# Substitutions in a nanobody designed against pyridoxamine 5'-phosphate oxidase

The target was a pyridoxamine 5'-phosphate oxidase sequence from Actinomycetes: MSVKVDLDRLSGTLADFTFAYLVTVGDDFRAHTVAVSPVLSGGTFDVGPVGNGTRRNTSAHPDVTLVWPPHDPGGHSLIVDGRGRVDGDAVTVTPVGAVLHRPAPT

The starting binder was a nanobody (VHH) of 117 residues: QVQLQESGGGLVEAGGSLRLSCLGSGLFSRFILMGWFRQAPGKEREFVASIGRLGDVTNYADSVKGRFTISRDNAKNTVYLQMSSLKPEDTAVYYCAGLDRLGNVVWGQGTQVTVSS

Backbone model:
Amino acid sequence: MSVKVDLDRLSGTLADFTFAYLVTVGDDFRAHTVAVSPVLSGGTFDVGPVGNGTRRNTSAHPDVTLVWPPHDPGGHSLIVDGRGRVDGDAVTVTPVGAVLHRPAPT
Amino acid sequence: QVQLQESGGGLVEAGGSLRLSCLGSGLFSRFILMGWFRQAPGKEREFVASIGRLGDVTNYADSVKGRFTISRDNAKNTVYLQMSSLKPEDTAVYYCAGLDRLGNVVWGQGTQVTVSS
Repeated sequence: MSVKVDLDRLSGTLADFTFAYLVTVGDDFRAHTVAVSPVLSGGTFDVGPVGNGTRRNTSAHPDVTLVWPPHDPGGHSLIVDGRGRVDGDAVTVTPVGAVLHRPAPT
Repeated sequence: QVQLQESGGGLVEAGGSLRLSCLGSGLFSRFILMGWFRQAPGKEREFVASIGRLGDVTNYADSVKGRFTISRDNAKNTVYLQMSSLKPEDTAVYYCAGLDRLGNVVWGQGTQVTVSS
């Protein structure tokens, strides 16, 4: 169950969310997931400092995903697909698309 | 359920060319990375090439750089591997793979490529 979110509405949508996971991938076809607190400014997320493995993955495979889990059980996750860029120890993510996704019932 | 189906394998002479196709069904767009692996008899499966979601970022194993090209057509839910200047050591079963954002990998059934000298 996914509802598209216009990128220009992303700031307002984020008000309902707190932290995110950054998902990156390697040549071994393994996903790496780290918790982050992205800050949206000027249409781009500053994800902040991340580990060497995440930076290596992002440099080689810049198609990354940010996932904000639902605040409350049964709520929506916010999923932002974007392009990552390594700058020093940090990553920035330029959004390409966003959806609100409802988790499967438990 | 997403399924991957390879085609285009066969017997080809050294120096020849072959184009592999990988057709995805279901939620093909959920893959954040797609690629090709190969496995020769008695060897471990090895990475060949990968392509990102948008099709503009590609990576290749050193052994195939300059000879193989990966591409994708998102409208047709298909990933291609154009193989040129084929060598007997390229003989293997070639597998298409897709990696989703949750870390799941979907593998195709494989297609045999045999390069004769």

Residues are numbered sequentially along each chain, not by an antibody scheme. All structures and binding effects were computed and would need experimental confirmation.

The site lay on several target strands and their neighbouring loops. In the starting model, target V25 and F29 formed a hydrophobic patch met by binder residues including I32, L33 and L99. Binder CDR2 ran past target A60 to D63 and reached R83, while binder R101 in CDR3 paired with target D81. Each variant was built on, and compared with, the best design so far, called the template.

## D56→N

The predicted effect of D56→N was much weaker binding. Binder D56, in CDR2, had formed a salt bridge with target R83, and with asparagine there the nanobody could not be placed reliably. The two side chains are similar in size and shape, which suggested that the negative charge was what mattered.

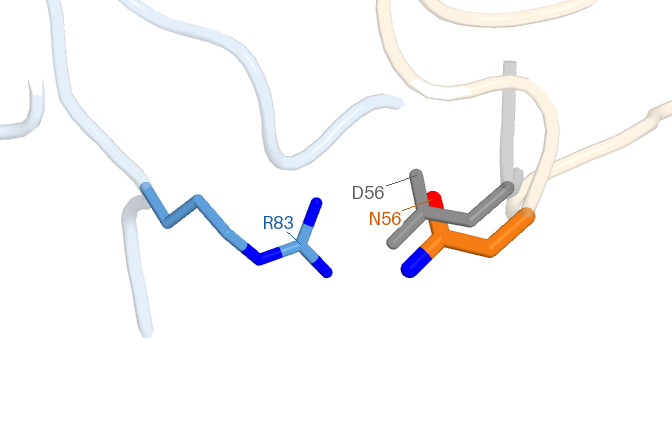
D56→N beside target R83, with the old side chain in gray, the new one in orange and target residues in blue. Here and below, any dashes link polar atoms that lie close in one sampled model; the discussion ignores those that don't recur across predictions.

## L99→I

Carrying L99→I, the nanobody was predicted to be a stronger binder than the template, and the variant became the new template. Isoleucine kept this CDR3 position against target V25 and F29 and also reached target R30. Binder S50 and N59 gained hydrogen bonds to target D27 and H61, respectively, although binder R53 lost its packing against D63. Branching nearer the backbone may have fitted the hydrophobic patch better.

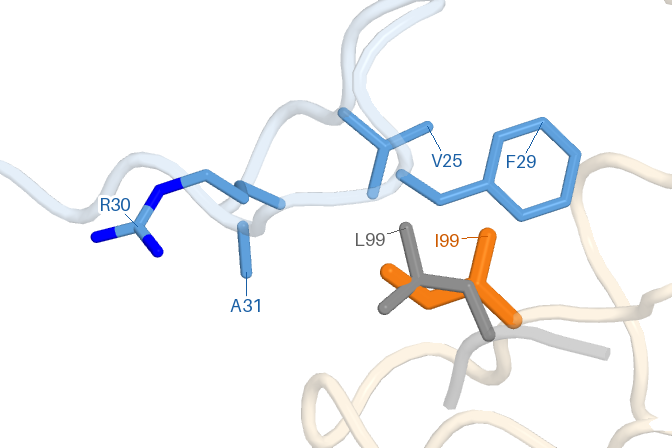
L99→I with target V25, F29, R30 and A31.

## I32→T + D56→N

Predicted binding strength for the I32→T + D56→N variant was far lower than for the template, and no dependable binding arrangement emerged. Threonine introduced a hydroxyl where binder I32, in CDR1, had rested on target V25, and asparagine again removed the charge facing target R83. Because D56→N had been so damaging alone, the result revealed little about T32.

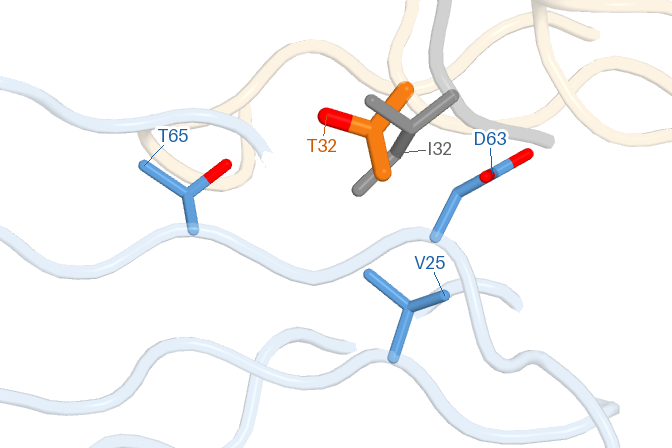
I32→T with target V25, D63 and T65.

## M34→A

With M34→A, the nanobody was expected to bind about as well as the template, which was retained. Methionine and alanine at this CDR1 position both merely grazed target F29. Shortening the side chain therefore removed little from the interface.

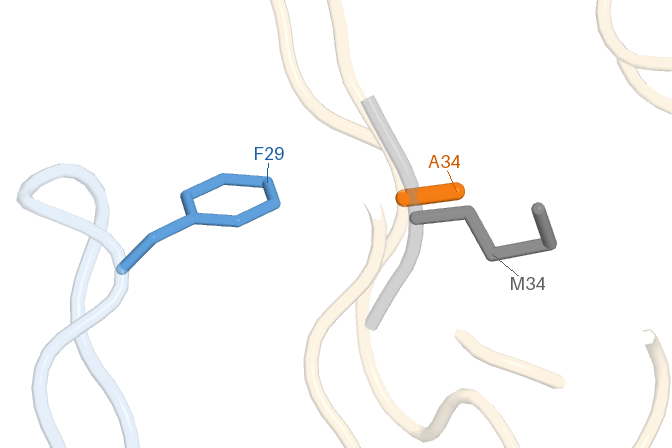
M34→A near target F29.

## L33→N

The predicted effect of L33→N was weaker binding. Binder L33, in CDR1, had lain against target V25, F29 and H61. Asparagine kept F29 and hydrogen-bonded to H61 but left V25. Binder F37, S50 and R53 gained packing, while the hydrogen bonds from S50 to target D27 and N59 to target H61 disappeared. A polar amide appeared to be a poor exchange for leucine in these largely hydrophobic surroundings.

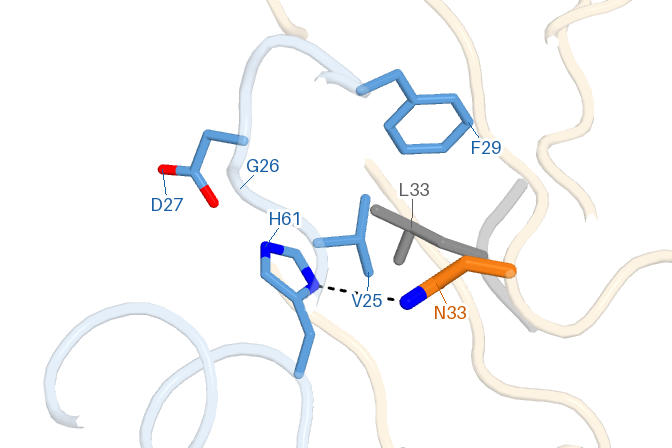
L33→N with target V25, G26, D27, F29 and H61.

## D56→T

Carrying D56→T, the nanobody was predicted to be a weaker binder than the template. The salt bridge to target R83 vanished, and threonine made no consistent contact in its place. The loss was less severe than with asparagine, but both results pointed to a preference for an acidic residue opposite this arginine.

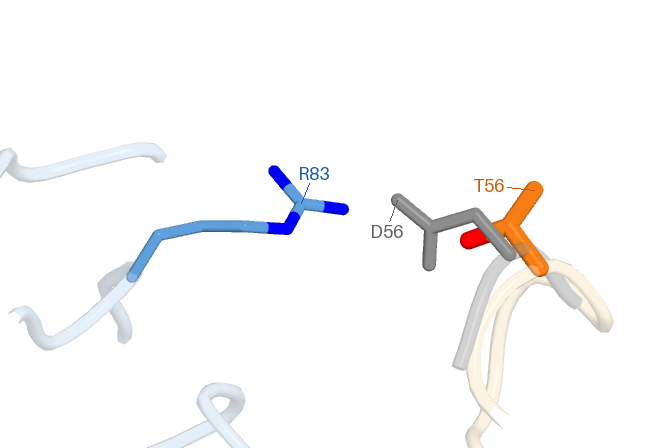
D56→T beside target R83.

## M34→S + N59→T

Computed binding strength for the M34→S + N59→T variant was roughly level with the template, so neither substitution was kept. Serine, like methionine, only brushed target F29. In CDR2, threonine stayed against target H61 but gave up the hydrogen bonds that N59 had made to H61 and the A60 backbone. Binder S50 also lost its bond to target D27. New packing of binder R53 on target D63 and binder I99 on target A31 may have compensated.

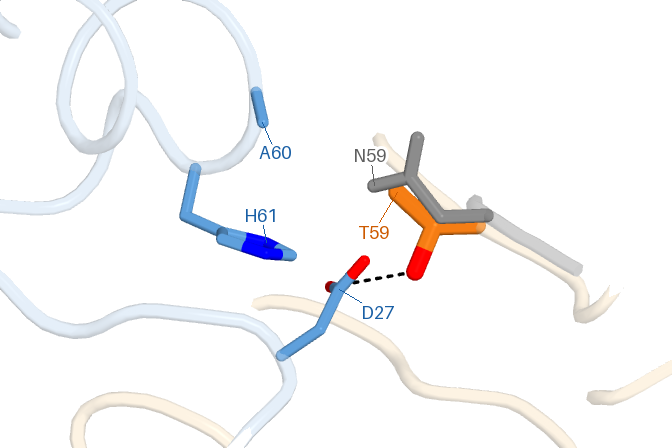
N59→T with target D27, A60 and H61.

## G35→P

With G35→P, the nanobody was expected to bind far worse, and it no longer had a well-defined position on the target. Binder G35, at the end of CDR1, had made only marginal contact with target F29. Proline restricts the backbone and lacks an amide hydrogen, so it may have distorted the strand supporting the binding face.

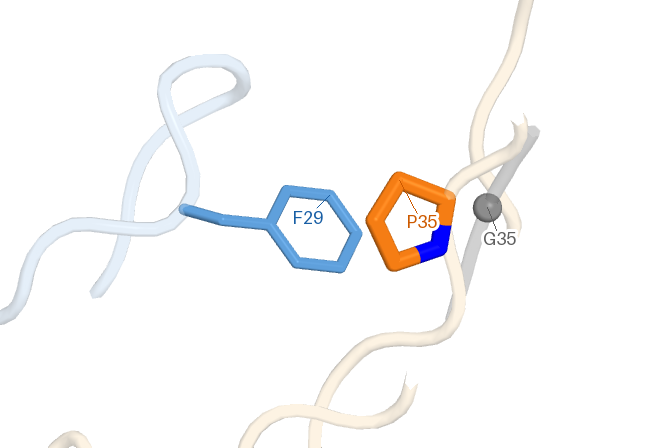
G35→P near target F29, with the variant laid onto the template's pose.

## I32→V + L33→I

The modelled effect of I32→V + L33→I was to leave binding neither stronger nor weaker, and the template stood. Binder V32 kept target V25 and added D63, while I33 kept V25, F29 and H61 and added G26. Binder S50 gained a hydrogen bond to target H61. Against this, binder R53 lost its backbone hydrogen bond to target D63, and binder N59 and R101 lost packing on H61 and I79, respectively. Both positions remained aliphatic, which plausibly explained the tolerance.

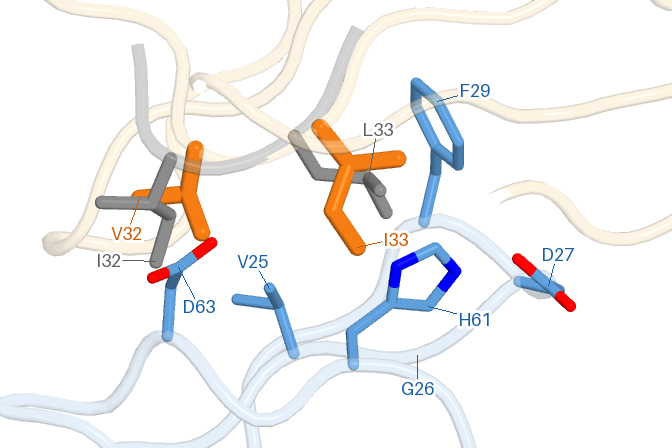
I32→V + L33→I with target V25, G26, D27, F29, H61 and D63.

## G98→L + V105→L

Carrying G98→L + V105→L in CDR3, the nanobody was predicted to be a stronger binder, and both substitutions entered the template. Binder L105 pressed against target F29, which valine had scarcely reached, whereas L98 remained as peripheral as glycine. Binder F47 moved from target D27 to F29, S50 also settled on F29, and I32 reached target V23. The hydrogen bonds from binder S50 to D27 and N59 to H61 were lost. Fuller enclosure of the F29 ring was a plausible cause, although neither substitution could be credited alone.

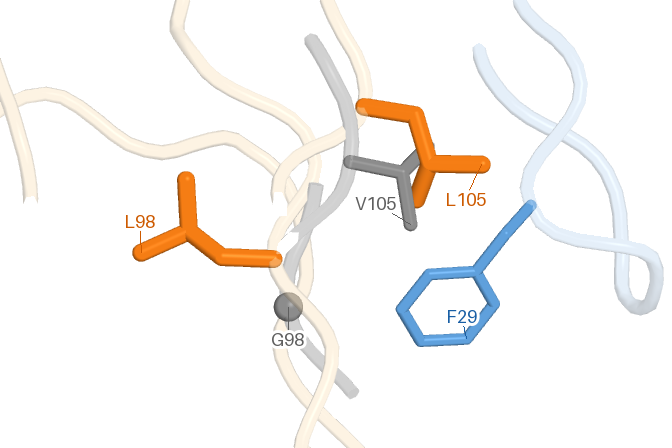
G98→L + V105→L around target F29.

## N59→E

Modelled binding strength for the N59→E variant was far lower than for the template. Binder N59 now only skimmed target A60 and H61. Glutamate packed against H61, and binder R53 gained a salt bridge to target D81, so the contacts did not explain the loss. Since neutral threonine had been tolerated in an earlier pair, a negative charge may have been unwelcome on this aspartate-rich surface.

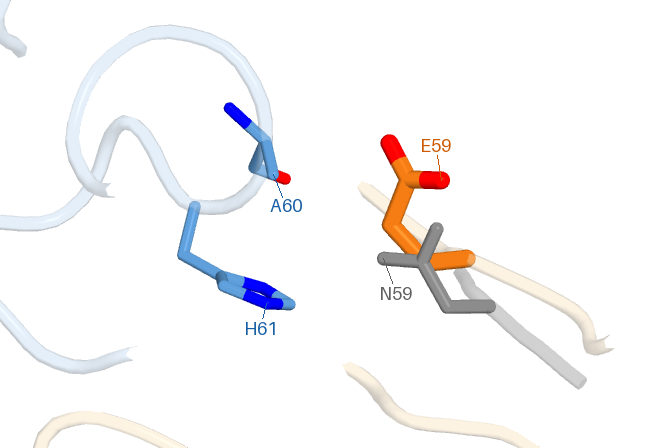
N59→E with target A60 and H61.

## L33→H

With L33→H, the nanobody was expected to bind much worse. Histidine met the same target residues as leucine, namely V25, F29 and H61. However, binder F47 came away from F29, and binder R101 lost its backbone hydrogen bond to target T65. A rigid, polar ring may have fitted this space poorly and disturbed contacts elsewhere.

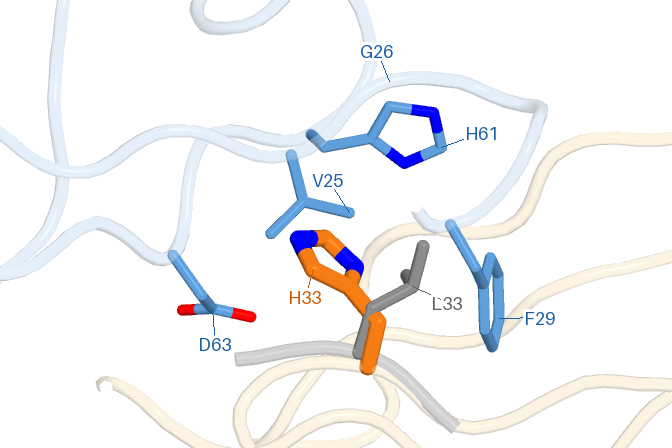
L33→H with target V25, G26, F29, H61 and D63.

## G35→V + L54→D

The predicted effect of G35→V + L54→D was much weaker binding. Binder V35 packed against target F29, but binder S50 and A97 lost that ring and L33 lost target V25. In CDR2, L54 had lain at the fringe of target D63 and R83; aspartate formed a salt bridge with R83 but sat close to the like-charged D63. Crowding around F29, charge repulsion or both could have been responsible.

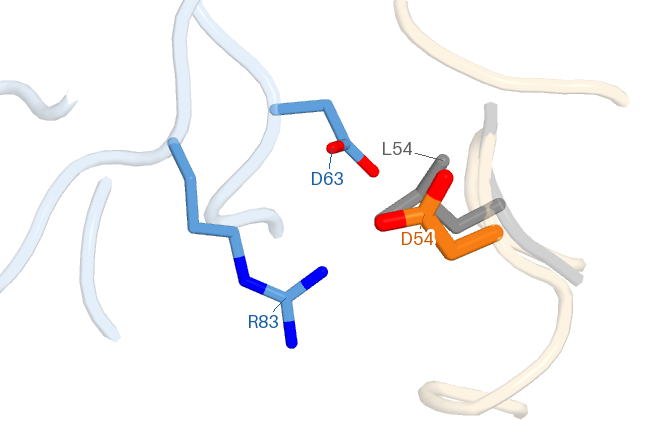
L54→D with target D63 and R83.

## L33→F

Carrying L33→F, the nanobody was predicted to be a far weaker binder than the template, with no reliable placement on the target. Phenylalanine is hydrophobic but was probably too bulky for the space leucine occupied among target V25, F29 and H61. Together with the asparagine, isoleucine and histidine variants, this suggested a preference for a medium-sized aliphatic side chain.

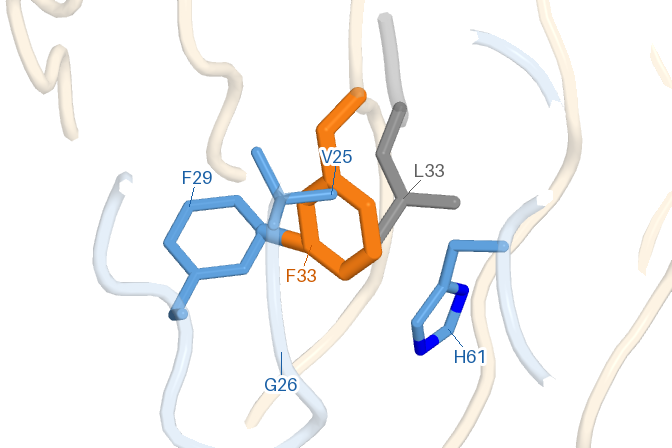
L33→F with target V25, G26, F29 and H61.

## R30→N + L98→G

Predicted binding strength for the R30→N + L98→G variant was lower than for the template. Binder R30, in CDR1, had just reached target S2, and asparagine made no lasting contact. Position 98 stayed at the margin of target F29. The salt bridge of binder R53 switched from target D63 to D81, and binder R101 exchanged its backbone hydrogen bond to target T65 for packing. Restoring glycine may have loosened CDR3, but its effect could not be separated from that of R30→N.

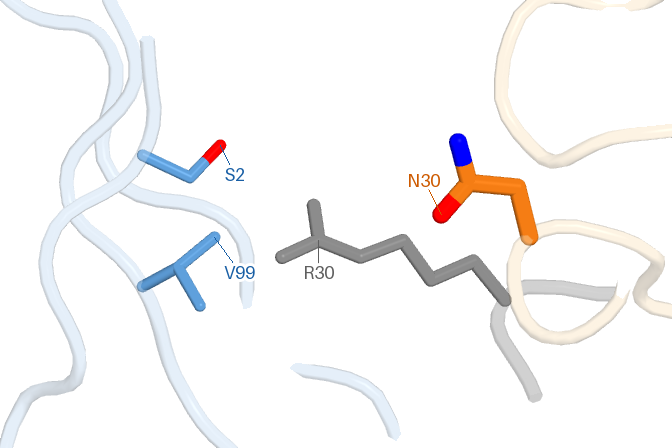
R30→N with target S2 and V99.

## D56→G + I99→L

With D56→G + I99→L, the nanobody was expected to bind far worse, and its position on the target became uncertain. Glycine removed the carboxylate paired with target R83, while leucine reversed the earlier favourable substitution against target V25 and F29. Both probably contributed, though their shares were unknown.

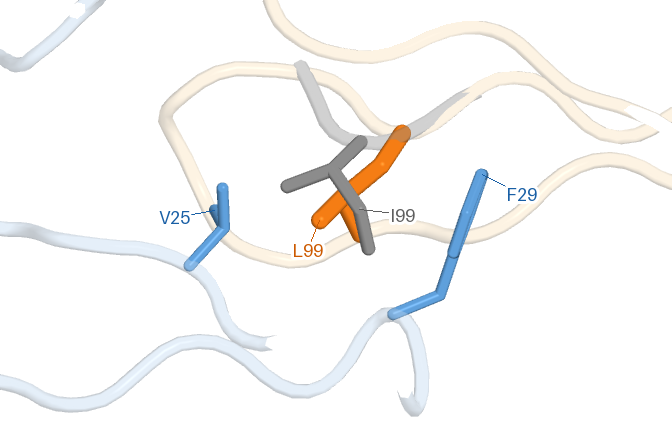
I99→L with target V25 and F29.

## I99→V

The predicted effect of I99→V was stronger binding, and the substitution was kept. Binder V99 held target V25 and F29 with one carbon fewer than isoleucine. Binder F37 gained packing on target D28 and N59 on target H61, while L33 lost target V25. The progression from leucine to isoleucine to valine suggested that a compact, β-branched residue let the surrounding surfaces settle together.

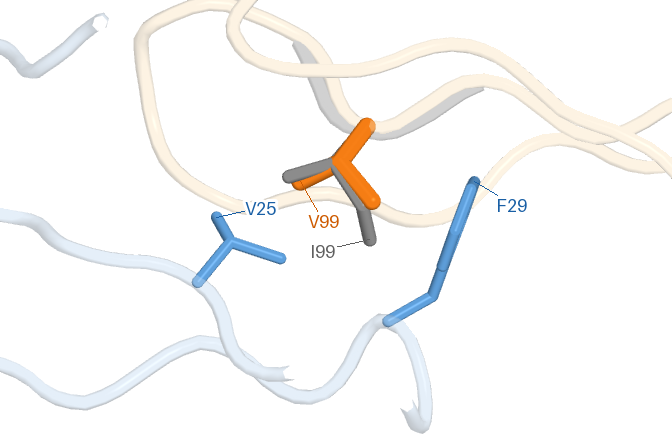
I99→V with target V25 and F29.

## The resulting design

The best design carried G98→L + L99→V + V105→L relative to the start, all in CDR3. It was predicted to bind far better than the starting nanobody, with a confidently modelled interface.

Its sequence was: QVQLQESGGGLVEAGGSLRLSCLGSGLFSRFILMGWFRQAPGKEREFVASIGRLGDVTNYADSVKGRFTISRDNAKNTVYLQMSSLKPEDTAVYYCALVDRLGNLVWGQGTQVTVSS

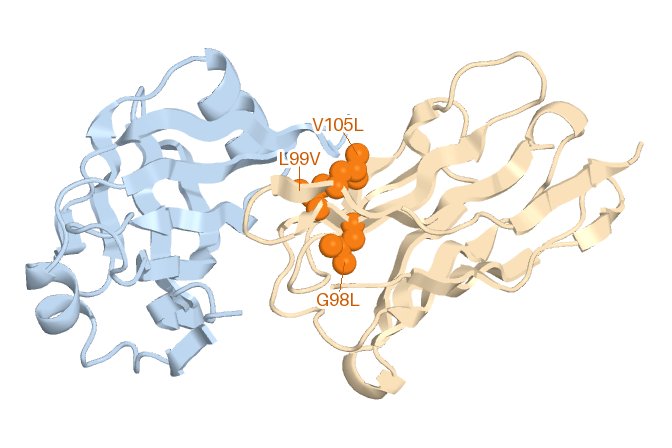
The whole final complex, with the target in pale blue, the binder in pale orange and side chains that differ from the start as orange spheres.

## What the target wanted from a binder

The predictions favoured close, mostly hydrophobic packing around target F29, supplied by binder L33, F37, F47, S50, A97, V99 and L105, with I32 and V99 covering target V25. Position 99 did best with a small β-branched side chain, position 33 suited a medium aliphatic one, and leucines at 98 and 105 helped as a pair. Position 34 tolerated small replacements.

Around this core, the models favoured complementary charges, most clearly binder D56 opposite target R83. Binder R53 and R101 paired with target D63 and D81, respectively, although neither arginine was itself varied.

The predictions argued against neutralising D56, placing polar or aromatic residues at 33, and introducing glutamate at 59 or proline at 35. Valine at 35 combined with aspartate at 54 was also disfavoured, even though each made a new contact. Added contacts appeared useful only where size and charge also suited the neighbouring target residues.